Client: The target is UPF0248 protein SE86_03485, from Acidilobus.

Target sequence: MGRRRSVIRQEVNRVLLSGRPQDYVIVYVDRDPEAGQRLAELSASRVKAVSEWAMTLDDDNIIPLHRVVEIRGLGGAVVWRRGTKA

Starting minibinder: SKRRRRIKEKIMKLIELMGKMVEVIEDALEEKGGKNEELNSLYNELLGASFDAMDDALYARFKKVAKKANVKELADLIEEIEKEYKEYKALQ

The predicted pose of the binder on its target:
């Protein structure tokens, strides 16, 4: 049984250790008070630490890994995408 | 400070528990063939939910959906989240 969280954590760490995190975008679900949930993007270069359940950004904001839906390169190549069975 | 560290620890625990809830719901939806509208709604709410934005109404909805769906692990997680959330609020 492979949990999506551990794959996400591994892929984020791989991007951070690549030496070029600015070449990657992390797409995640964010909450909009009026529209509900929206997809937001952040440069992987903004991630300063990754724990088992969350990543911490350079402004100390915390994004749970379960919110991550995609990691891709700036050229469009998908590194990882959340597969949904629902 | 000690208070700030304690608050951060509670935030990280709540994030962990919410992540576990997402995984339990994903497994339950796969088992049910993705046809449970209430679990689908809860799944989408959890993907965007902030522990800072939780209130009694949202929490009560999570408990109702878990009970109706008869997913024991989800019900257990919700009880644990309620405890941690109350402790988090007490530190505010």
């Amino acid at each position: 049984m492979g949990r999506r969280r551990s794959v996400i954590r591994q892929e984020v760490n791989r991007v951070l250790l690549s030496g070029r995190p600015q070449d990657y975008v992390i797409v995640y679900v964010d909450r909009d008070p009026e529209a509900g949930q929206r997809l937001a993007e952040l440069s992987a270069s903004r991630v300063k630490a990754v724990s088992e359940w969350a990543m911490t950004l350079d402004d100390d904001n915390i994004i749970p890994l379960h919110r991550v839906v995609e990691i891709r390169g700036l050229g469009g190549a998908v590194v990882w995408r959340r597969g949904t069975k629902a | 400070s000690k208070r700030r560290r304690r608050i951060k620890e509670k935030i990280m625990k709540l994030i962990e528990l919410m992540g576990k809830m997402v995984e339990v719901i994903e497994d339950a939806l796969e088992e049910k063939g993705g046809k449970n509208e209430e679990l689908n709604s809860l799944y989408n709410e959890l993907l965007g939910a902030s522990f800072d934005a939780m209130d009694d109404a949202l929490y009560a909805r999570f408990k109702k959906v878990a009970k109706k769906a008869n997913v024991k692990e989800l019900a257990d997680l919700i009880e644990e989240i309620e405890k941690e959330y109350k402790e988090y609020k007490a530190l505010q």

All structures and binding effects here are computed, and none has been tested by experiment.

Does the E16Q, A49S variant hold on to the target more tightly?

Consultant: Seemingly not; its predicted grip loosens. In the starting binder, E16 rests against target W53, and the backbone of loop residue A49 hydrogen-bonds to target R67. The variant cannot be placed reliably, so its contacts are unknown. Either the lost charge or the added hydroxyl could be responsible.

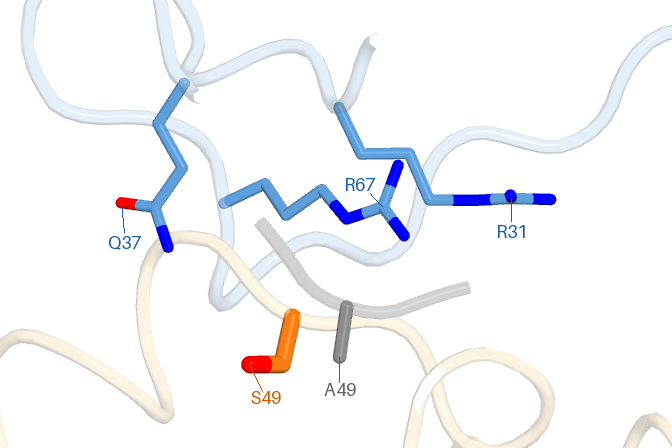
A49S near target R31, Q37 and R67, with the old side chain gray, the new one orange and target residues blue. In every panel, a dashed line is a polar contact in that particular model; the text follows the consensus of the predictions, so the two can differ.

Client: Is K20R with E26Y likely to make the binder stickier?

Consultant: No, likely much less sticky, and the docking becomes uncertain. In the first helix, K20 lies against target W53, while E26 forms salt bridges with target R4 and R82. Arginine preserves the charge at 20, but tyrosine cannot replace those bridges. That makes E26Y the likelier culprit, though the pair doesn't prove it.

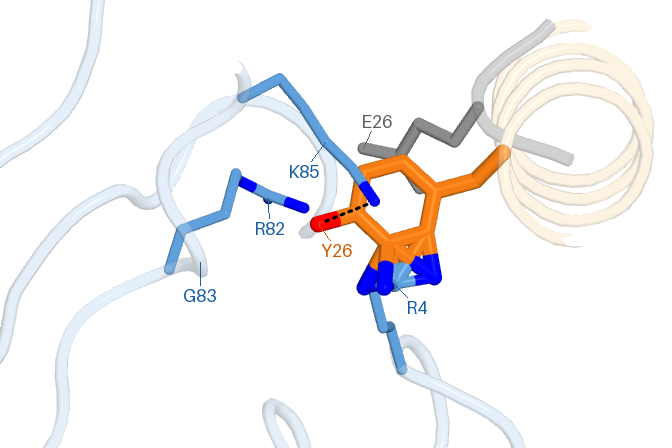
E26Y with target R4, R82, G83 and K85.

Client: I'm thinking about E16N by itself. Worth it?

Consultant: Probably not; binding is predicted to fall, and no dependable arrangement emerges. Asparagine is shorter than glutamate and may not reach target W53 as well. Glutamine keeps the length yet also appeared in a losing variant, so their shared lack of negative charge may matter near the target's arginines.

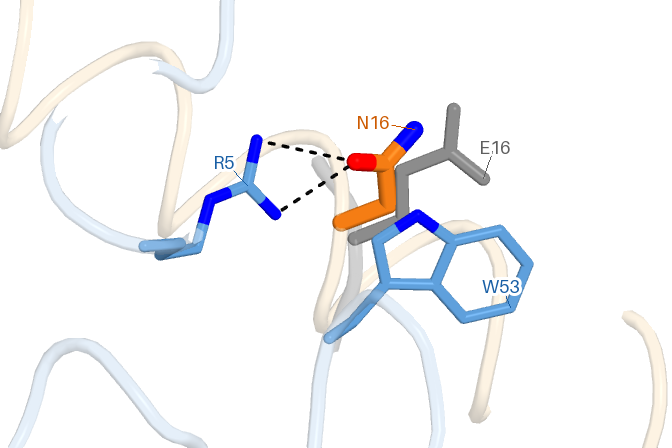
E16N with target R5 and W53.

Client: Does the I15L, E16R variant hold on more tightly?

Consultant: Seemingly not; its modelled grip loosens sharply, leaving its position unresolved. I15 normally nestles against target W53 and P64, a hydrophobic patch that leucine's different branching might fit poorly. E16R reverses the charge next door, which fits a preference for an acid there, but the effects can't be separated.

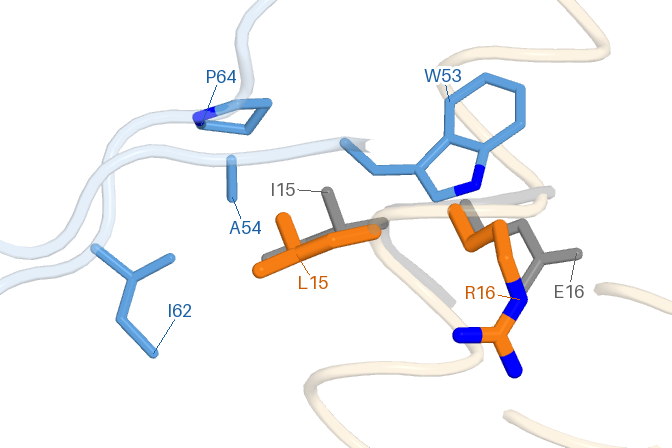
I15L and E16R laid onto the earlier design's pose, with target W53, A54, I62 and P64.

Client: Are V22E and E23R together likely to make it stickier?

Consultant: No, likely far less sticky, with no trustworthy placement. V22 offers a nonpolar surface to target H66, and E23 touches target R3 and forms a salt bridge with R5. The mutations plausibly put a charge into a snug contact and turn attraction into repulsion. The starting binder remains the best design so far.

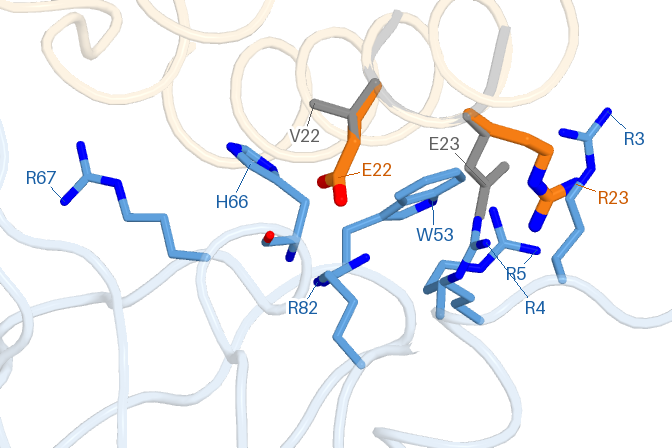
E23R and V22E laid onto the earlier design's pose, with target R3, R4, R5, W53, H66, R67 and R82.

Client: What about E37K plus N40I? Worth it?

Consultant: Probably, yes. A gain in binding is predicted. Both sit in the second helix, and neither touches the target consistently before or after, so direct contacts don't explain it. Isoleucine suits a helix somewhat better than asparagine and might steady this one, but that is conjecture. Both mutations carry forward into the best design so far.

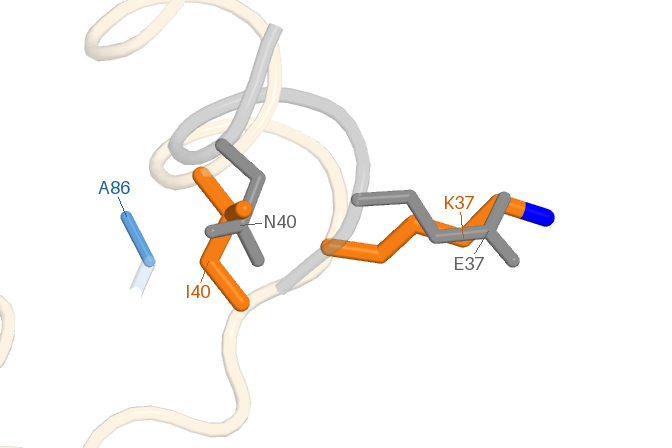
N40I and E37K with target A86.

Client: Does adding L47R and S50G tighten its hold?

Consultant: Seemingly not; the computed grip is much looser. L47, in the second helix, brushes target residues including V29, H66, R67 and R82. Arginine stays near these, bringing positive charge to an already positive area. Position 50 grazes target R31 and R67 either way, though glycine may slacken its loop. Binder Y43 gains contact with target T84, while I15 loses its contact with target I62.

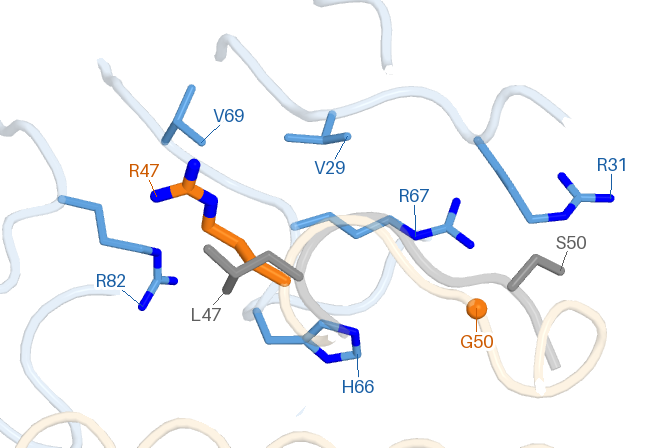
L47R and S50G with target V29, R31, H66, R67, V69 and R82.

Client: Is A60K likely to make the binder stickier?

Consultant: No, likely less sticky. Neither residue at this third-helix position has a lasting contact with the target. Binder E26 even gains contact with target R4, so the interface offers no clear explanation.

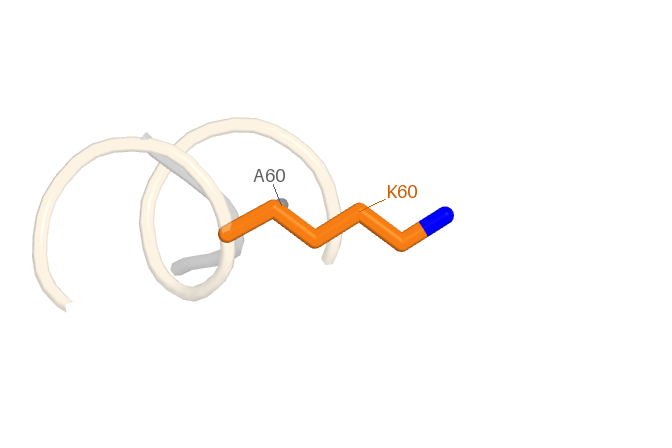
A60K, with the old binder laid onto the new pose and no target residue close enough to draw.

Client: I'm considering V24T with L74F. Worth it?

Consultant: Probably, yes. Binding is expected to improve. These positions, in the first and fourth helices, make no sustained target contact in either version. Elsewhere, binder E26 settles against target R4, and E30 against target M1. Altered packing within the binder may reposition its first helix, though neither mutation can be credited alone. Both join the best design so far.

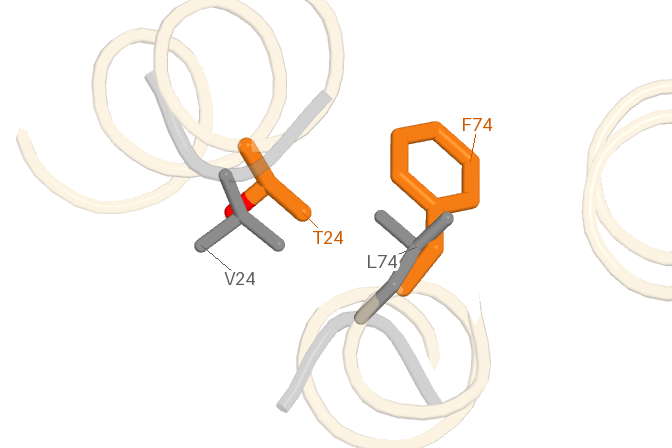
V24T and L74F, with no target residue close enough to draw.

Client: Does the E30R variant hold on more tightly?

Consultant: Seemingly not; the predicted grip weakens greatly, and the binder has no clear resting place. E30, late in the first helix, lies against target M1, with target R4 nearby. That end of the target is rich in positive charge and probably repels an incoming arginine.

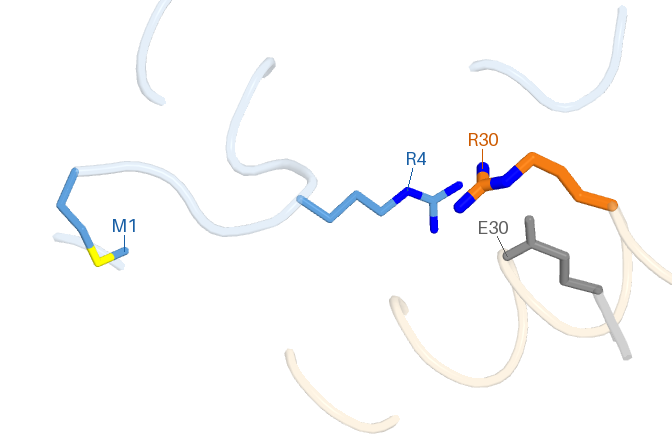
E30R with target M1 and R4.

Client: Is V22F likely to make it stickier?

Consultant: No, likely much less sticky. Phenylalanine still meets target H66, as valine does, but binder E30 loses target M1. The bulky ring may nudge the helix out of place. Together with the earlier variant containing V22E, this suggests a site suited to a compact nonpolar side chain.

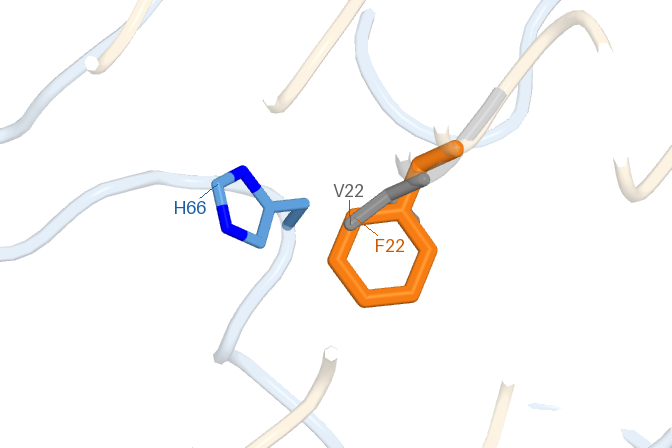
V22F with target H66.

Client: Would A49V be worth making?

Consultant: Probably not; a drop in binding is predicted. Alanine's backbone hydrogen bond to target R67 disappears, and valine only skims target R31 and R67. Binder E26 also loses close contact with target R4, and Y43 its hydrogen bond to target R82. Since the serine variant fared worse too, this loop may have little room beyond a methyl group.

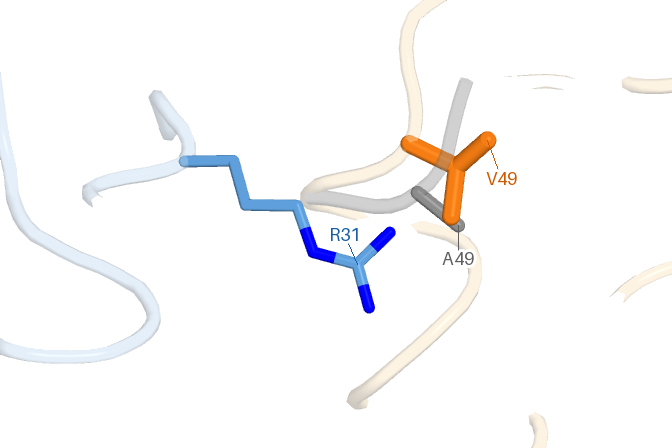
A49V with target R31.

Client: Does the K20Q, E23I variant grip more tightly?

Consultant: Seemingly not; it is far looser in the predictions. Q20 keeps lysine's contact with target W53 and adds a hydrogen bond to target R3. I23 touches target R4 and W53 but forfeits glutamate's salt bridges to R3 and R5. Binder D27 switches its bridge from target R3 to R4, and contacts with target I62 and M1 vanish. The new contacts apparently cannot make up for the losses.

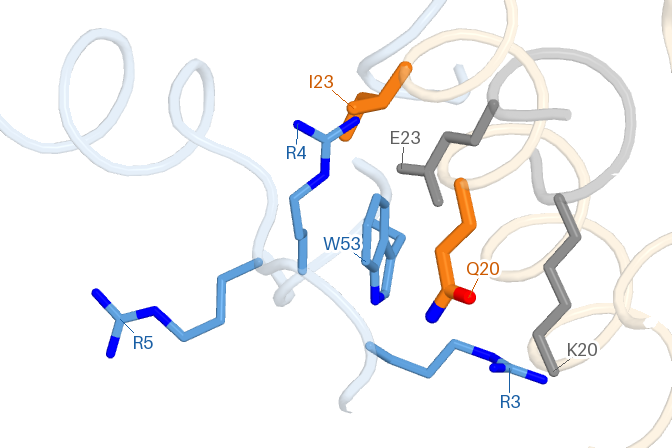
E23I and K20Q with target R3, R4, R5 and W53.

Client: Is G48D likely to make the binder stickier?

Consultant: No, likely far less sticky. G48, at the end of the second helix, sits lightly against target V29, R31 and R67. Aspartate makes a backbone hydrogen bond to R31, but the whole binder shifts: E26 loses target R4 and its bridge to R82, and E30 loses M1. Even beside arginines, an acid seems unhelpful where there may be no space for a side chain.

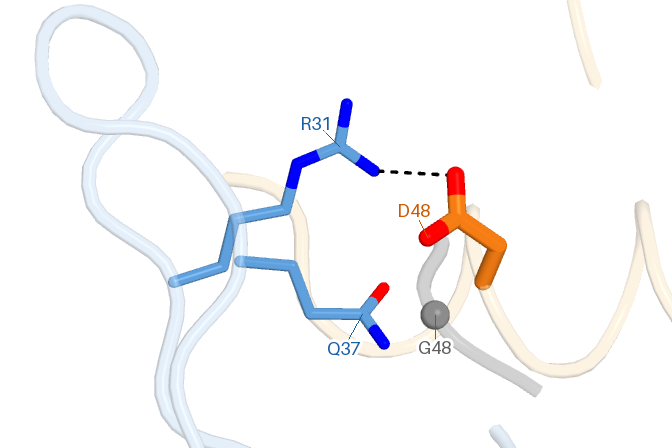
G48D, with the old binder laid onto the new pose, beside target R31 and Q37.

Client: I'm thinking about E45I. Worth it?

Consultant: Probably, yes. Stronger binding is predicted. E45, in the second helix, has no persistent target contact, whereas I45 hydrogen-bonds to target Q37 through its backbone. Isoleucine's side chain cannot form that bond, so it presumably helps indirectly, by changing how the helix sits. E45I is kept in the best design so far.

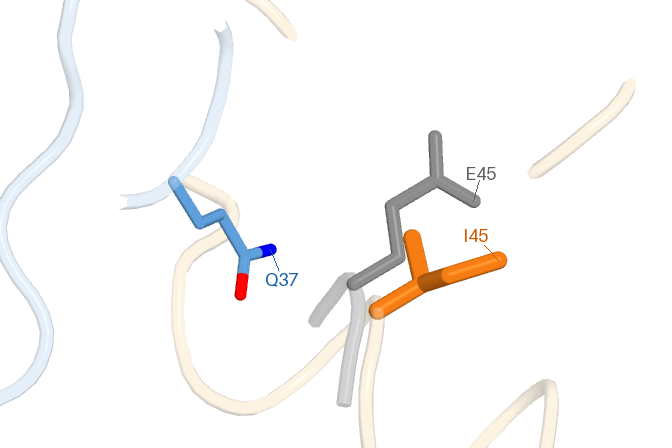
E45I with target Q37.

Client: Does the M18Q, L46M variant hold on more tightly?

Consultant: Seemingly not; its modelled grip loosens a great deal. Position 18 still leans on target H66, and position 46 still just reaches it. However, binder G48 and A49 lose their backbone hydrogen bonds to target R67, while A49 comes against target R31. A more polar residue at 18 or a more flexible one at 46 may unsettle this region.

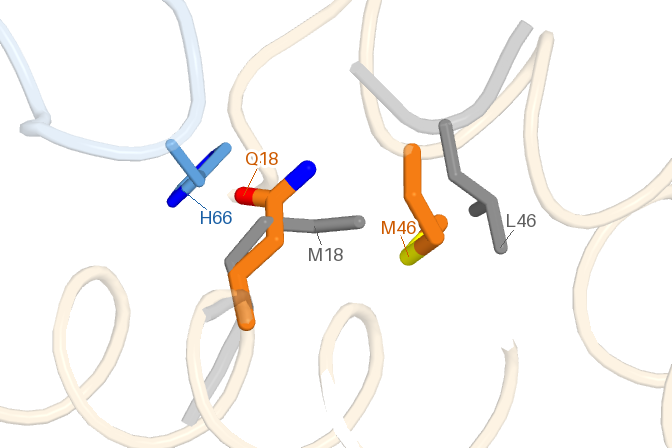
M18Q and L46M with target H66.

Client: Is K2P with L46M likely to make it stickier?

Consultant: No, likely less sticky. Position 2, at the start of the first helix, has no regular target contact as lysine or proline, and M46 keeps leucine's faint contact with target H66. The contacts don't explain the decline. L46M appears in both of these losing rounds, but never alone, so its role stays uncertain.

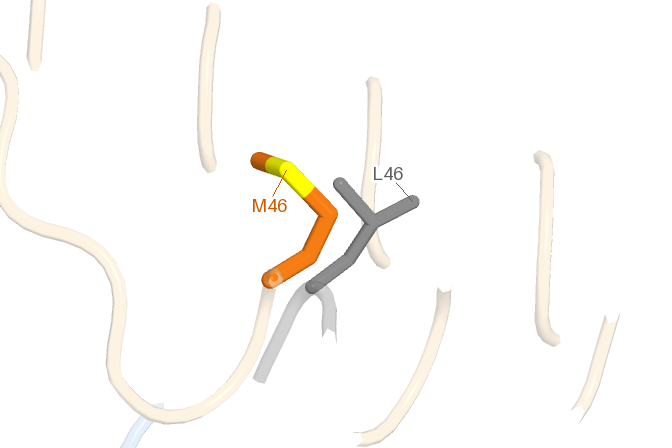
L46M, with no target residue close enough to draw.

Client: Which design comes out best overall?

Consultant: The one carrying V24T, E37K, N40I, E45I and L74F. It is predicted to bind far better than the starting binder, with a confidently modelled interface.

Final sequence: SKRRRRIKEKIMKLIELMGKMVETIEDALEEKGGKNKELISLYNILLGASFDAMDDALYARFKKVAKKANVKEFADLIEEIEKEYKEYKALQ

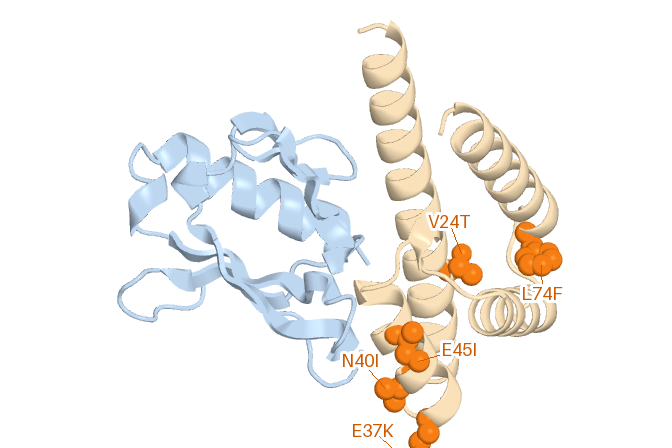
The final complex, with the target pale blue, the binder pale orange and side chains that differ from the start shown as orange spheres.

Client: So what does this target want from a binder?

Consultant: The predictions favor a first helix that pairs acids with the target's arginines: E23 with R3 and R5, E26 with R4 and R82, and D27 with R3. They also favor keeping binder E16 beside target W53 and E30 beside target M1.

That helix supplies close packing too. Binder M12 and I15 cover target I62, I15 also meets W53 and P64, and K20 lies against W53. Binder M18 and a compact V22 sit against target H66.

Further along, the predictions favor tiny residues at 48 and 49, whose backbones bond to target R67. Binder Y43 hydrogen-bonds to target R82, nonpolar L47 rests against that arginine, and the backbone of I45 reaches target Q37.

They disfavor removing or reversing the acids at 16, 23, 26 and 30, adding bulk at 22, 48 or 49, and probably placing positive charge at 47, though some of that evidence comes from paired mutations. The predicted gains all arise at positions that previously had no stable target contact, so the better prospect is to preserve the interface and vary the residues around it.